# Nanobody design against a bacterial DUF309 domain-containing protein

Target sequence: MHDEARMEDLFLRGLEAYHSGEYFDAHEHWEDLWSDYHFEDRRFIQGLIQMSVSFFHLQNKNLNGAKGLLRKCLEKFDDYSGVQRNIDVDSLKECLITIQKEYVKIDNSSNFNWDLIPELI

Starting nanobody sequence: EVQLVESGGGLVQPGGSLTLSCAASGSTIEFYSMAWYRQAPGKKRELVAGISSKDRTGYADSVKGRFTISRDNAKNSVYLQMNSLRAEDTAVYYCAVDRRPLDDYDHWGQGTLVTVSS

Modelled complex:
Amino acid sequence: MHDEARMEDLFLRGLEAYHSGEYFDAHEHWEDLWSDYHFEDRRFIQGLIQMSVSFFHLQNKNLNGAKGLLRKCLEKFDDYSGVQRNIDVDSLKECLITIQKEYVKIDNSSNFNWDLIPELI
Amino acid sequence: EVQLVESGGGLVQPGGSLTLSCAASGSTIEFYSMAWYRQAPGKKRELVAGISSKDRTGYADSVKGRFTISRDNAKNSVYLQMNSLRAEDTAVYYCAVDRRPLDDYDHWGQGTLVTVSS
Repeated sequence: MHDEARMEDLFLRGLEAYHSGEYFDAHEHWEDLWSDYHFEDRRFIQGLIQMSVSFFHLQNKNLNGAKGLLRKCLEKFDDYSGVQRNIDVDSLKECLITIQKEYVKIDNSSNFNWDLIPELI
Repeated sequence: EVQLVESGGGLVQPGGSLTLSCAASGSTIEFYSMAWYRQAPGKKRELVAGISSKDRTGYADSVKGRFTISRDNAKNSVYLQMNSLRAEDTAVYYCAVDRRPLDDYDHWGQGTLVTVSS
């Protein structure tokens, strides 16, 4: 498999896993992409990894871990605007800020409103 | 803790060549992604070239075909061969290591100045 084709496959498999709520699997595909290759928007992929791990922590009742990773992914996405890999990053950042506020309001992960999780197109 | 020291910067005429070196100490770089970034005055730091732990390389469009990144794990060093230099390549060049995707912290060197001028 050519590097470009494998890079695209890893990105799309991560996206598929993310939309299925399989956040651990999403981060593994995107981590393979991030670790095995070097490319211009690698920091955007790092942001996607951190976001998926934030939601994975949430699924596993680790609200403090979820908060930490969400802060980190927002820092990565701050380098981007407009459309990146067919994702509206400006809208994504707004959704993630809303989730960050929700993390602060709830006492534990069982109270989280999962309807807040954005689709990545 | 890894420490990165860049060298090889200087003044060069347009069309010229330079080789930048990045010597790492404190940890082996063999298993990490390494990159060169640059920052021109009044601009934000941008990726120039990177090399993964499996020696896969990637380049910014502005330098493709002119710059080559390589690593020598025996010397714990990373290099940037810069050919066909242009005035737009004038910047401070930084070597960096990305150790893990969940870490906040990238390790950077102090930078080496490249000036491309007649």

All structures and binding outcomes here are computed predictions, not measurements.

## 1. Gly58His

Gly58, in the binder's CDR2, only grazes target His38. With histidine here, the design is predicted to bind much more tightly and becomes the parent for the next step. His58 lies against target loop residues His38, Phe39 and Glu40, probably filling space that glycine leaves empty. Elsewhere, binder Ser33 gains a hydrogen bond to target Arg42, and binder Ser53 gains one to the backbone of target Ser35. Binder Arg56 now meets target Asp3 and is clear of the like-charged target Arg6.

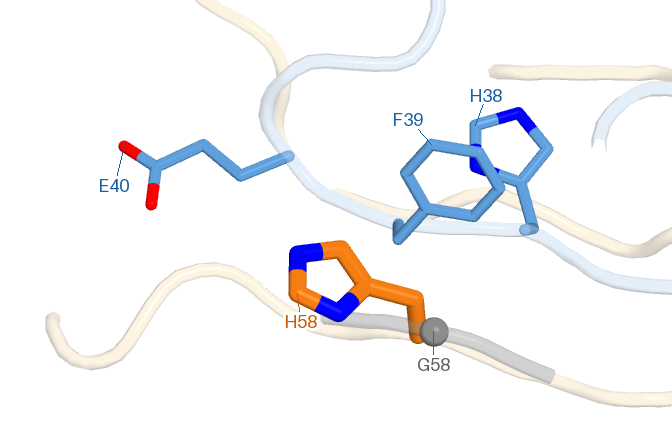
Gly58His beside target His38, Phe39 and Glu40, with the old side chain in gray, the new one in orange and target residues in blue. In every panel, a dashed line is a polar contact in that particular model; the discussion ignores those that don't recur across predictions.

## 2. Phe31His

Phe31 in CDR1 has no consistent contact with the target. Predicted binding is essentially unchanged, and the parent stays. Histidine finds no steady partner either, which likely explains the indifference.

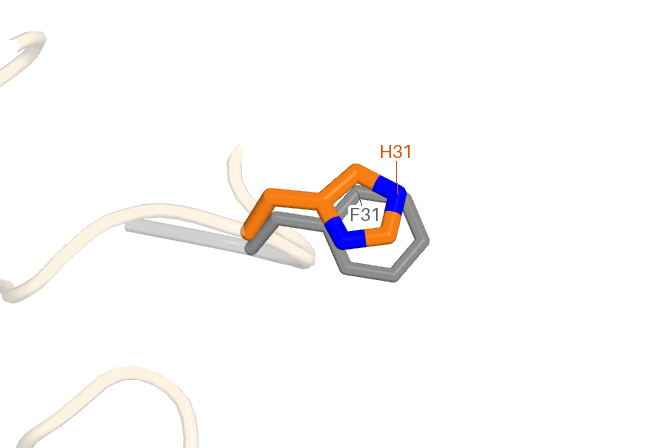
Phe31His, with no target residue near enough to draw.

## 3. Asp98Met

Asp98 in CDR3 rests against target Trp34 and forms a salt bridge with target Arg42. The variant is predicted to bind much more weakly and is dropped. It cannot be placed reliably on the target, so its contacts are unknown. Losing the charge that pairs with the arginine is a plausible cause.

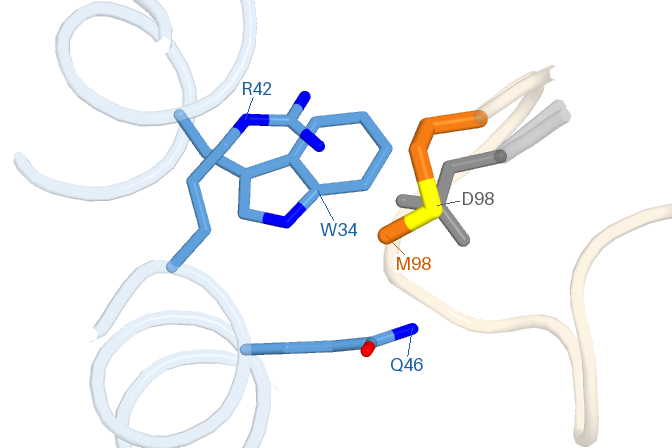
Asp98Met with target Trp34, Arg42 and Gln46.

## 4. Ser53Gly

Ser53 in CDR2 hydrogen-bonds to the backbone of target Ser35. The glycine version is predicted to bind about as tightly as the parent, which is retained. Gly53 only brushes that serine, and binder Arg56 loses touch with target Asp3, suggesting that neither lost interaction contributes much.

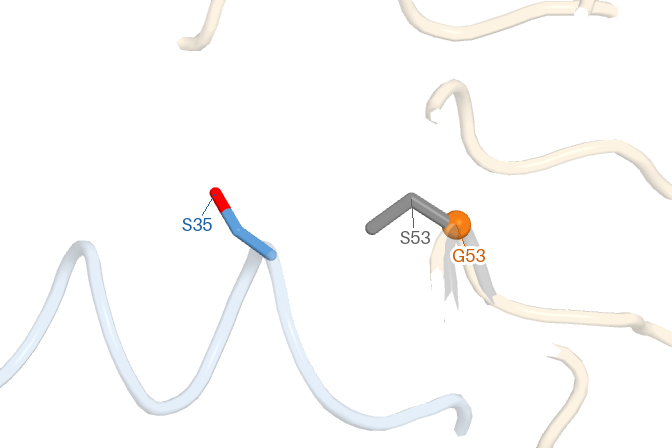
Ser53Gly with target Ser35.

## 5. Ser52Asn

Ser52 in CDR2 hydrogen-bonds to the backbone of target Asp36 and sits against target Tyr37. Much weaker binding is predicted with asparagine, so serine stays. No dependable model of the complex emerges. Asparagine can also form hydrogen bonds, but may be too large this close to the target backbone.

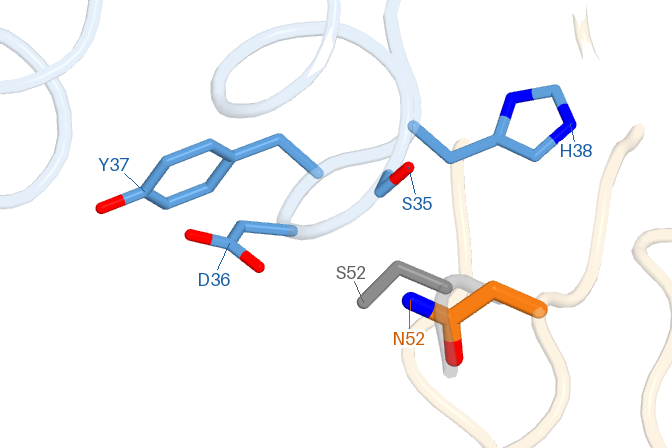
Ser52Asn with target Ser35, Asp36, Tyr37 and His38.

## 6. Asp98Trp

This change puts a large aromatic group in place of the CDR3 aspartate that contacts target Trp34 and Arg42. The design is predicted to bind more weakly and is set aside. Trp98 still meets target Trp34, but the salt bridge is gone. Binder Arg56 leaves target Asp3, approaches target Arg6 and hydrogen-bonds to the backbone of target Asp36. Both replacements at position 98 point to a need for the negative charge, with aromatic packing perhaps softening the loss here.

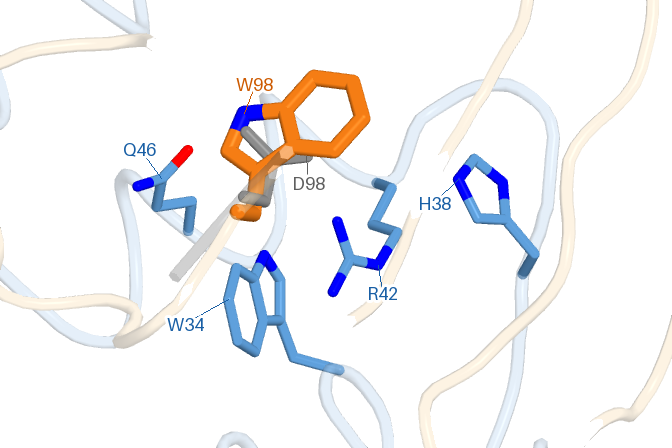
Asp98Trp with target Trp34, His38, Arg42 and Gln46.

## 7. Gly50Thr

Gly50 in CDR2 makes glancing contact with target His38. Threonine is predicted to weaken binding greatly and is not kept. The binder's placement becomes uncertain, possibly because a branched side chain has no room beside the target histidine.

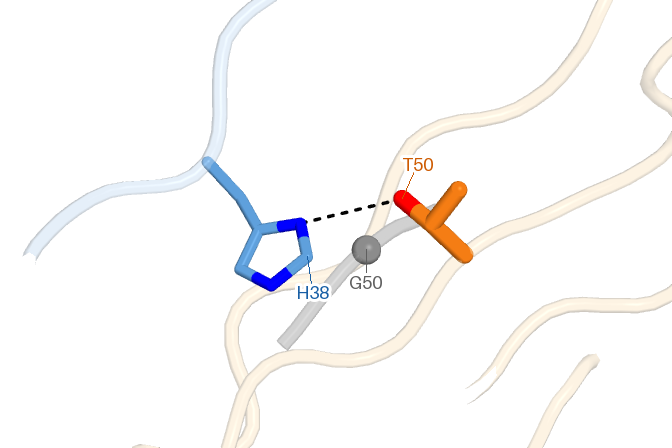
Gly50Thr with target His38.

## 8. His58Thr

The parent's His58 in CDR2 spans target His38, Phe39 and Glu40. With threonine, the design is predicted to bind much more weakly, and histidine remains. There is no trustworthy structure to inspect, but the poorer results for both glycine and threonine suggest that this target loop favors the reach and flat surface of the ring.

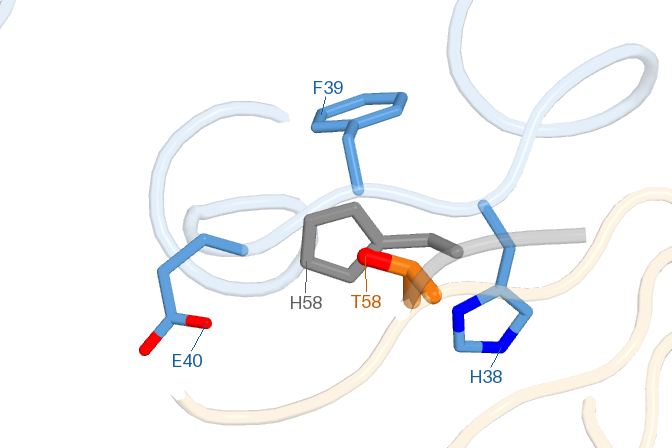
His58Thr with target His38, Phe39 and Glu40.

## 9. Arg100Pro

Arg100 in CDR3 only skims target Trp34 and Gln46. The proline variant is predicted to bind far more weakly and is discarded. Its bound position is unresolved, and such light contacts hardly explain the loss. Proline restricts the backbone and may distort the loop just before binder Pro101.

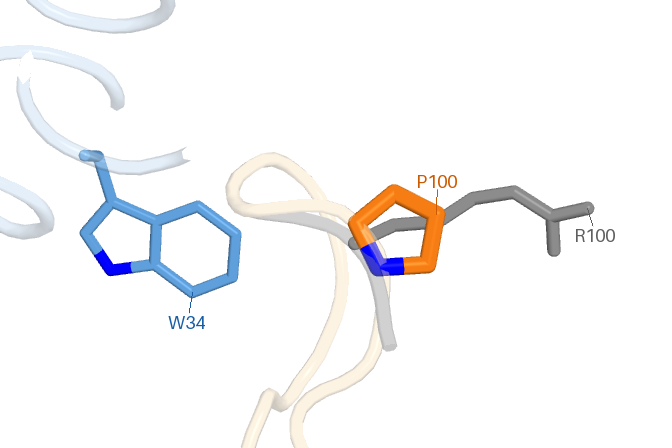
Arg100Pro with target Trp34.

## 10. Ser33Asp

Ser33 in CDR1 hydrogen-bonds to target Arg42. Aspartate gives much weaker predicted binding, so the parent stands. Although an acid could in principle pair with arginine, no reliable complex results. It may crowd the site or repel binder Asp98, which already engages that arginine.

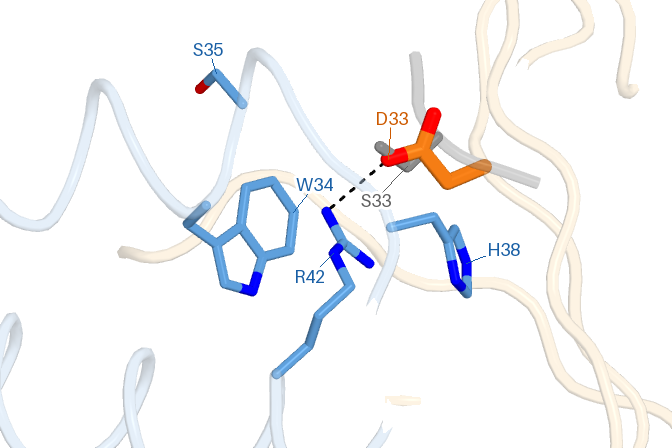
Ser33Asp with target Trp34, Ser35, His38 and Arg42.

## 11. Pro101Ser

Pro101 in CDR3 nestles against target Glu31, Trp34 and Ile49, while its backbone hydrogen-bonds to target Gln46 and Gln50. The serine design is predicted to bind much more weakly and is dropped. Its contacts cannot be assigned with confidence. A small polar residue probably supplies neither the ring's nonpolar surface nor its rigidity.

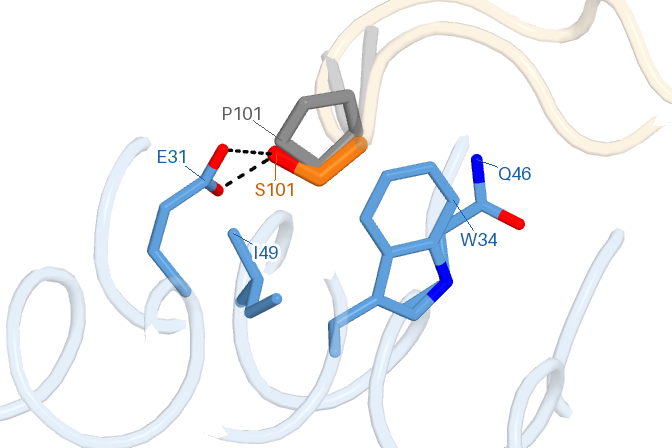
Pro101Ser with target Glu31, Trp34, Gln46 and Ile49.

## 12. Ser33Thr

This step keeps a hydroxyl where binder Ser33 bonds to target Arg42 and adds a methyl group. Binding is predicted to be much weaker, and serine is retained. The modelled arrangement is unreliable, but so large an effect from one methyl suggests a tight space.

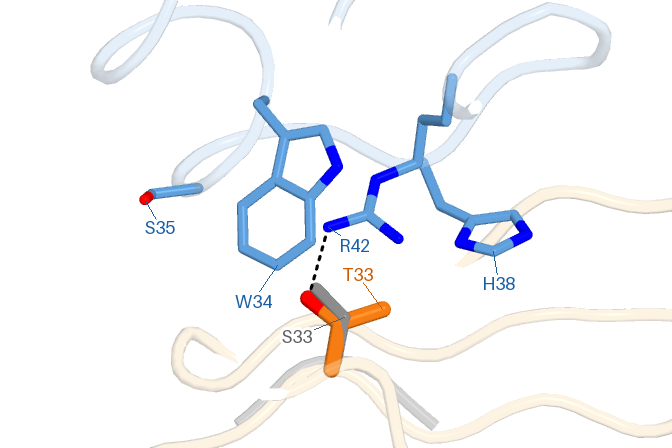
Ser33Thr with target Trp34, Ser35, His38 and Arg42.

## 13. Ser33Tyr

Tyrosine replaces the same CDR1 partner of target Arg42, carrying its hydroxyl at the end of a ring. This design is predicted to bind far more weakly and is not adopted. It has no well-defined placement. Aspartate, threonine and tyrosine differ chemically but are all larger than serine, making size the likeliest shared problem.

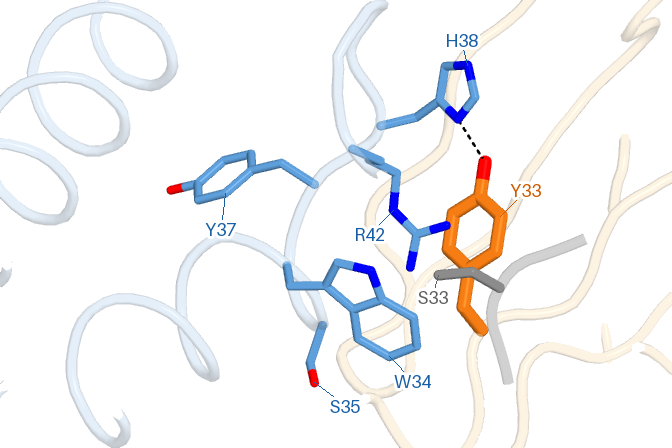
Ser33Tyr with target Trp34, Ser35, Tyr37, His38 and Arg42.

## 14. Pro101Met

A flexible nonpolar chain replaces the CDR3 proline that lies against target Glu31, Trp34 and Ile49. The prediction is much weaker binding, so proline stays. No convincing bound structure appears. Hydrophobicity alone seems unable to substitute for the compact ring and constrained backbone.

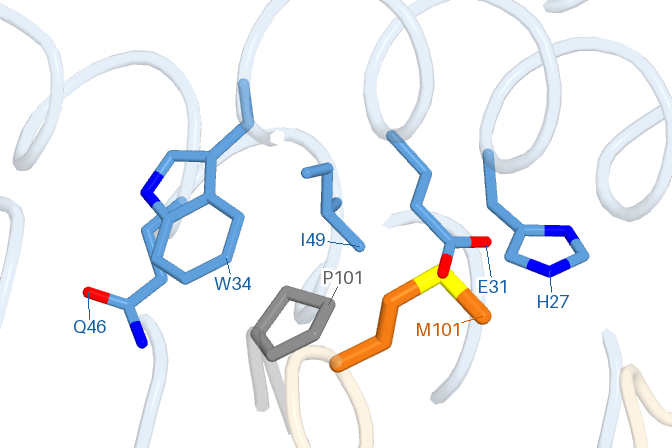
Pro101Met with target His27, Glu31, Trp34, Gln46 and Ile49.

## 15. Asp103Phe

Asp103 in CDR3 lightly contacts target Gln46, Gln50 and Lys76. The variant is predicted to bind more weakly and is left behind. Phe103 merely brushes target Gln46, Gln50 and Lys72. The ring gains little packing in these polar surroundings, and the change may cost a loose attraction to the lysines.

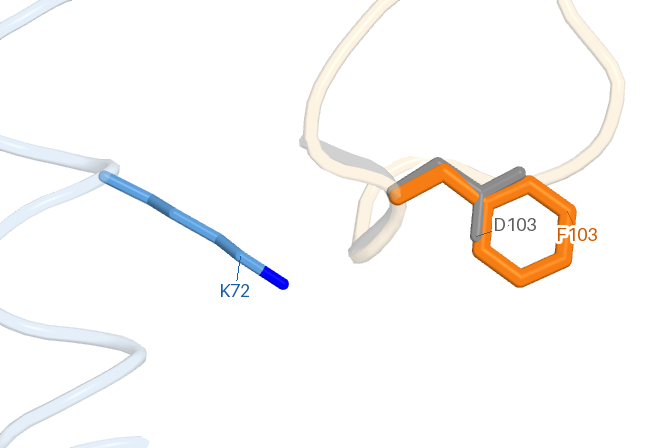
Asp103Phe with target Lys72.

## 16. Pro101Glu

This change brings a negative charge to where binder Pro101 meets target Glu31, Trp34 and Ile49. The design is predicted to bind much more weakly, leaving the parent in place. Its docking is uncertain. Repulsion from target Glu31 could contribute, but the similar results for serine and methionine point to the loss of proline itself.

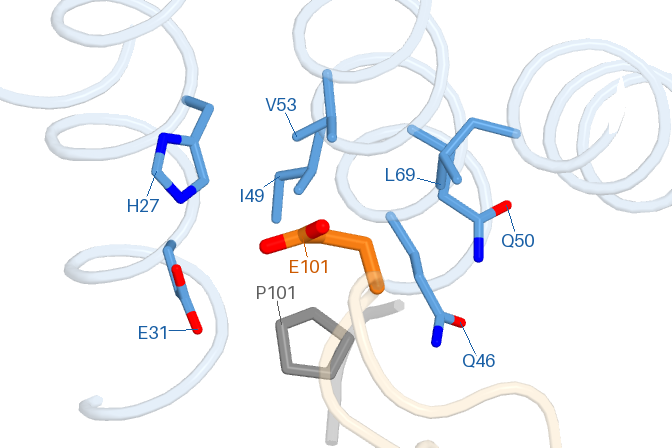
Pro101Glu with target residues including Glu31, Gln46, Ile49 and Gln50.

## 17. Met34Ala

Met34 in CDR1 has only marginal contact with target His38. With alanine, the design is predicted to bind more tightly and becomes the parent, now carrying Met34Ala/Gly58His. Ala34 touches the target just as lightly. Binder Arg56 gains a hydrogen bond to the backbone of target Asp36 while nearing target Arg6, but those shifts also accompany Asp98Trp, so the contacts do not clearly explain the gain. The smaller side chain may let the binder's loops settle differently.

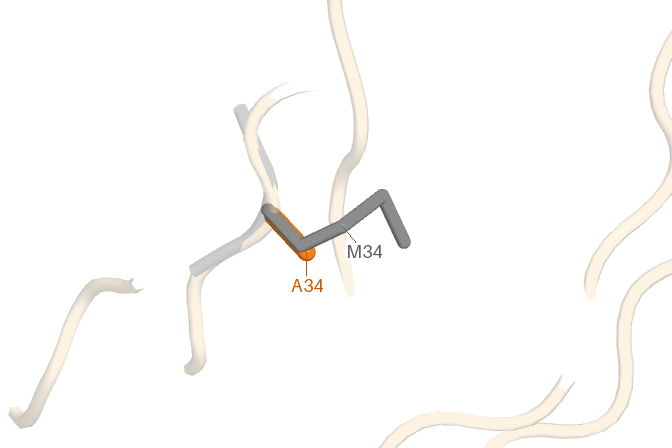
Met34Ala, with no target residue close enough to show.

## 18. Arg100Gly

Glycine removes the side chain at binder position 100, which grazes target Trp34 and Gln46. The variant is predicted to bind more weakly than the new parent and is not kept. Gly100 retains both faint contacts, but binder Leu102 no longer rests on target Leu69. Together with the proline result, this suggests that either loosening or constraining the backbone here disturbs CDR3.

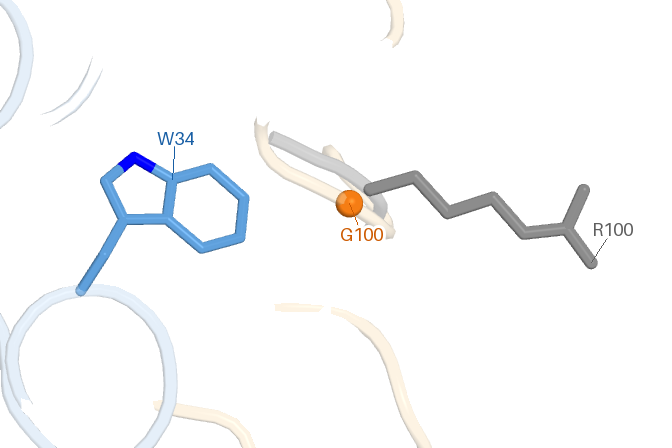
Arg100Gly with target Trp34.

## Best design and what the target favors

The best design, Met34Ala/Gly58His, is predicted to bind much more tightly than the starting nanobody, with moderate confidence in its modelled interface.

Final sequence: EVQLVESGGGLVQPGGSLTLSCAASGSTIEFYSAAWYRQAPGKKRELVAGISSKDRTHYADSVKGRFTISRDNAKNSVYLQMNSLRAEDTAVYYCAVDRRPLDDYDHWGQGTLVTVSS

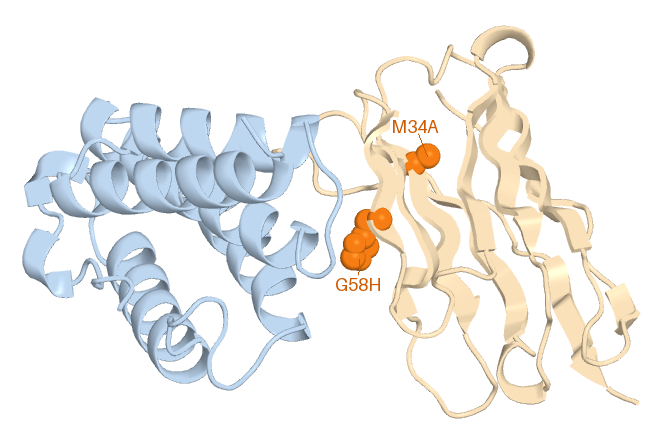
The final complex, with the target in pale blue, the binder in pale orange and side chains that differ from the start as orange spheres.

Along the target loop from Tyr37 to Glu40, the predictions favor histidine at binder position 58, which in the final model also hydrogen-bonds to target Glu40. Framework Leu47 lies against target His38. Small residues are preferred nearby in the binder: Ser33 for target Arg42, Ser52 for the backbone of target Asp36, and Gly50 and Ala34.

Against the target helices, they favor an acidic binder Asp98 facing target Arg42 and a rigid binder Pro101 beside target Trp34 and Ile49. Binder Leu102 adds nonpolar contact with target Val53 and Leu69, and binder Asp104 forms a salt bridge with target Arg71, though neither position is varied here.

In the binder, the predictions argue against enlarging residues 33, 50 or 52, shrinking His58, trading Asp98 or Asp103 for hydrophobic residues, replacing Pro101, or putting proline or glycine at position 100.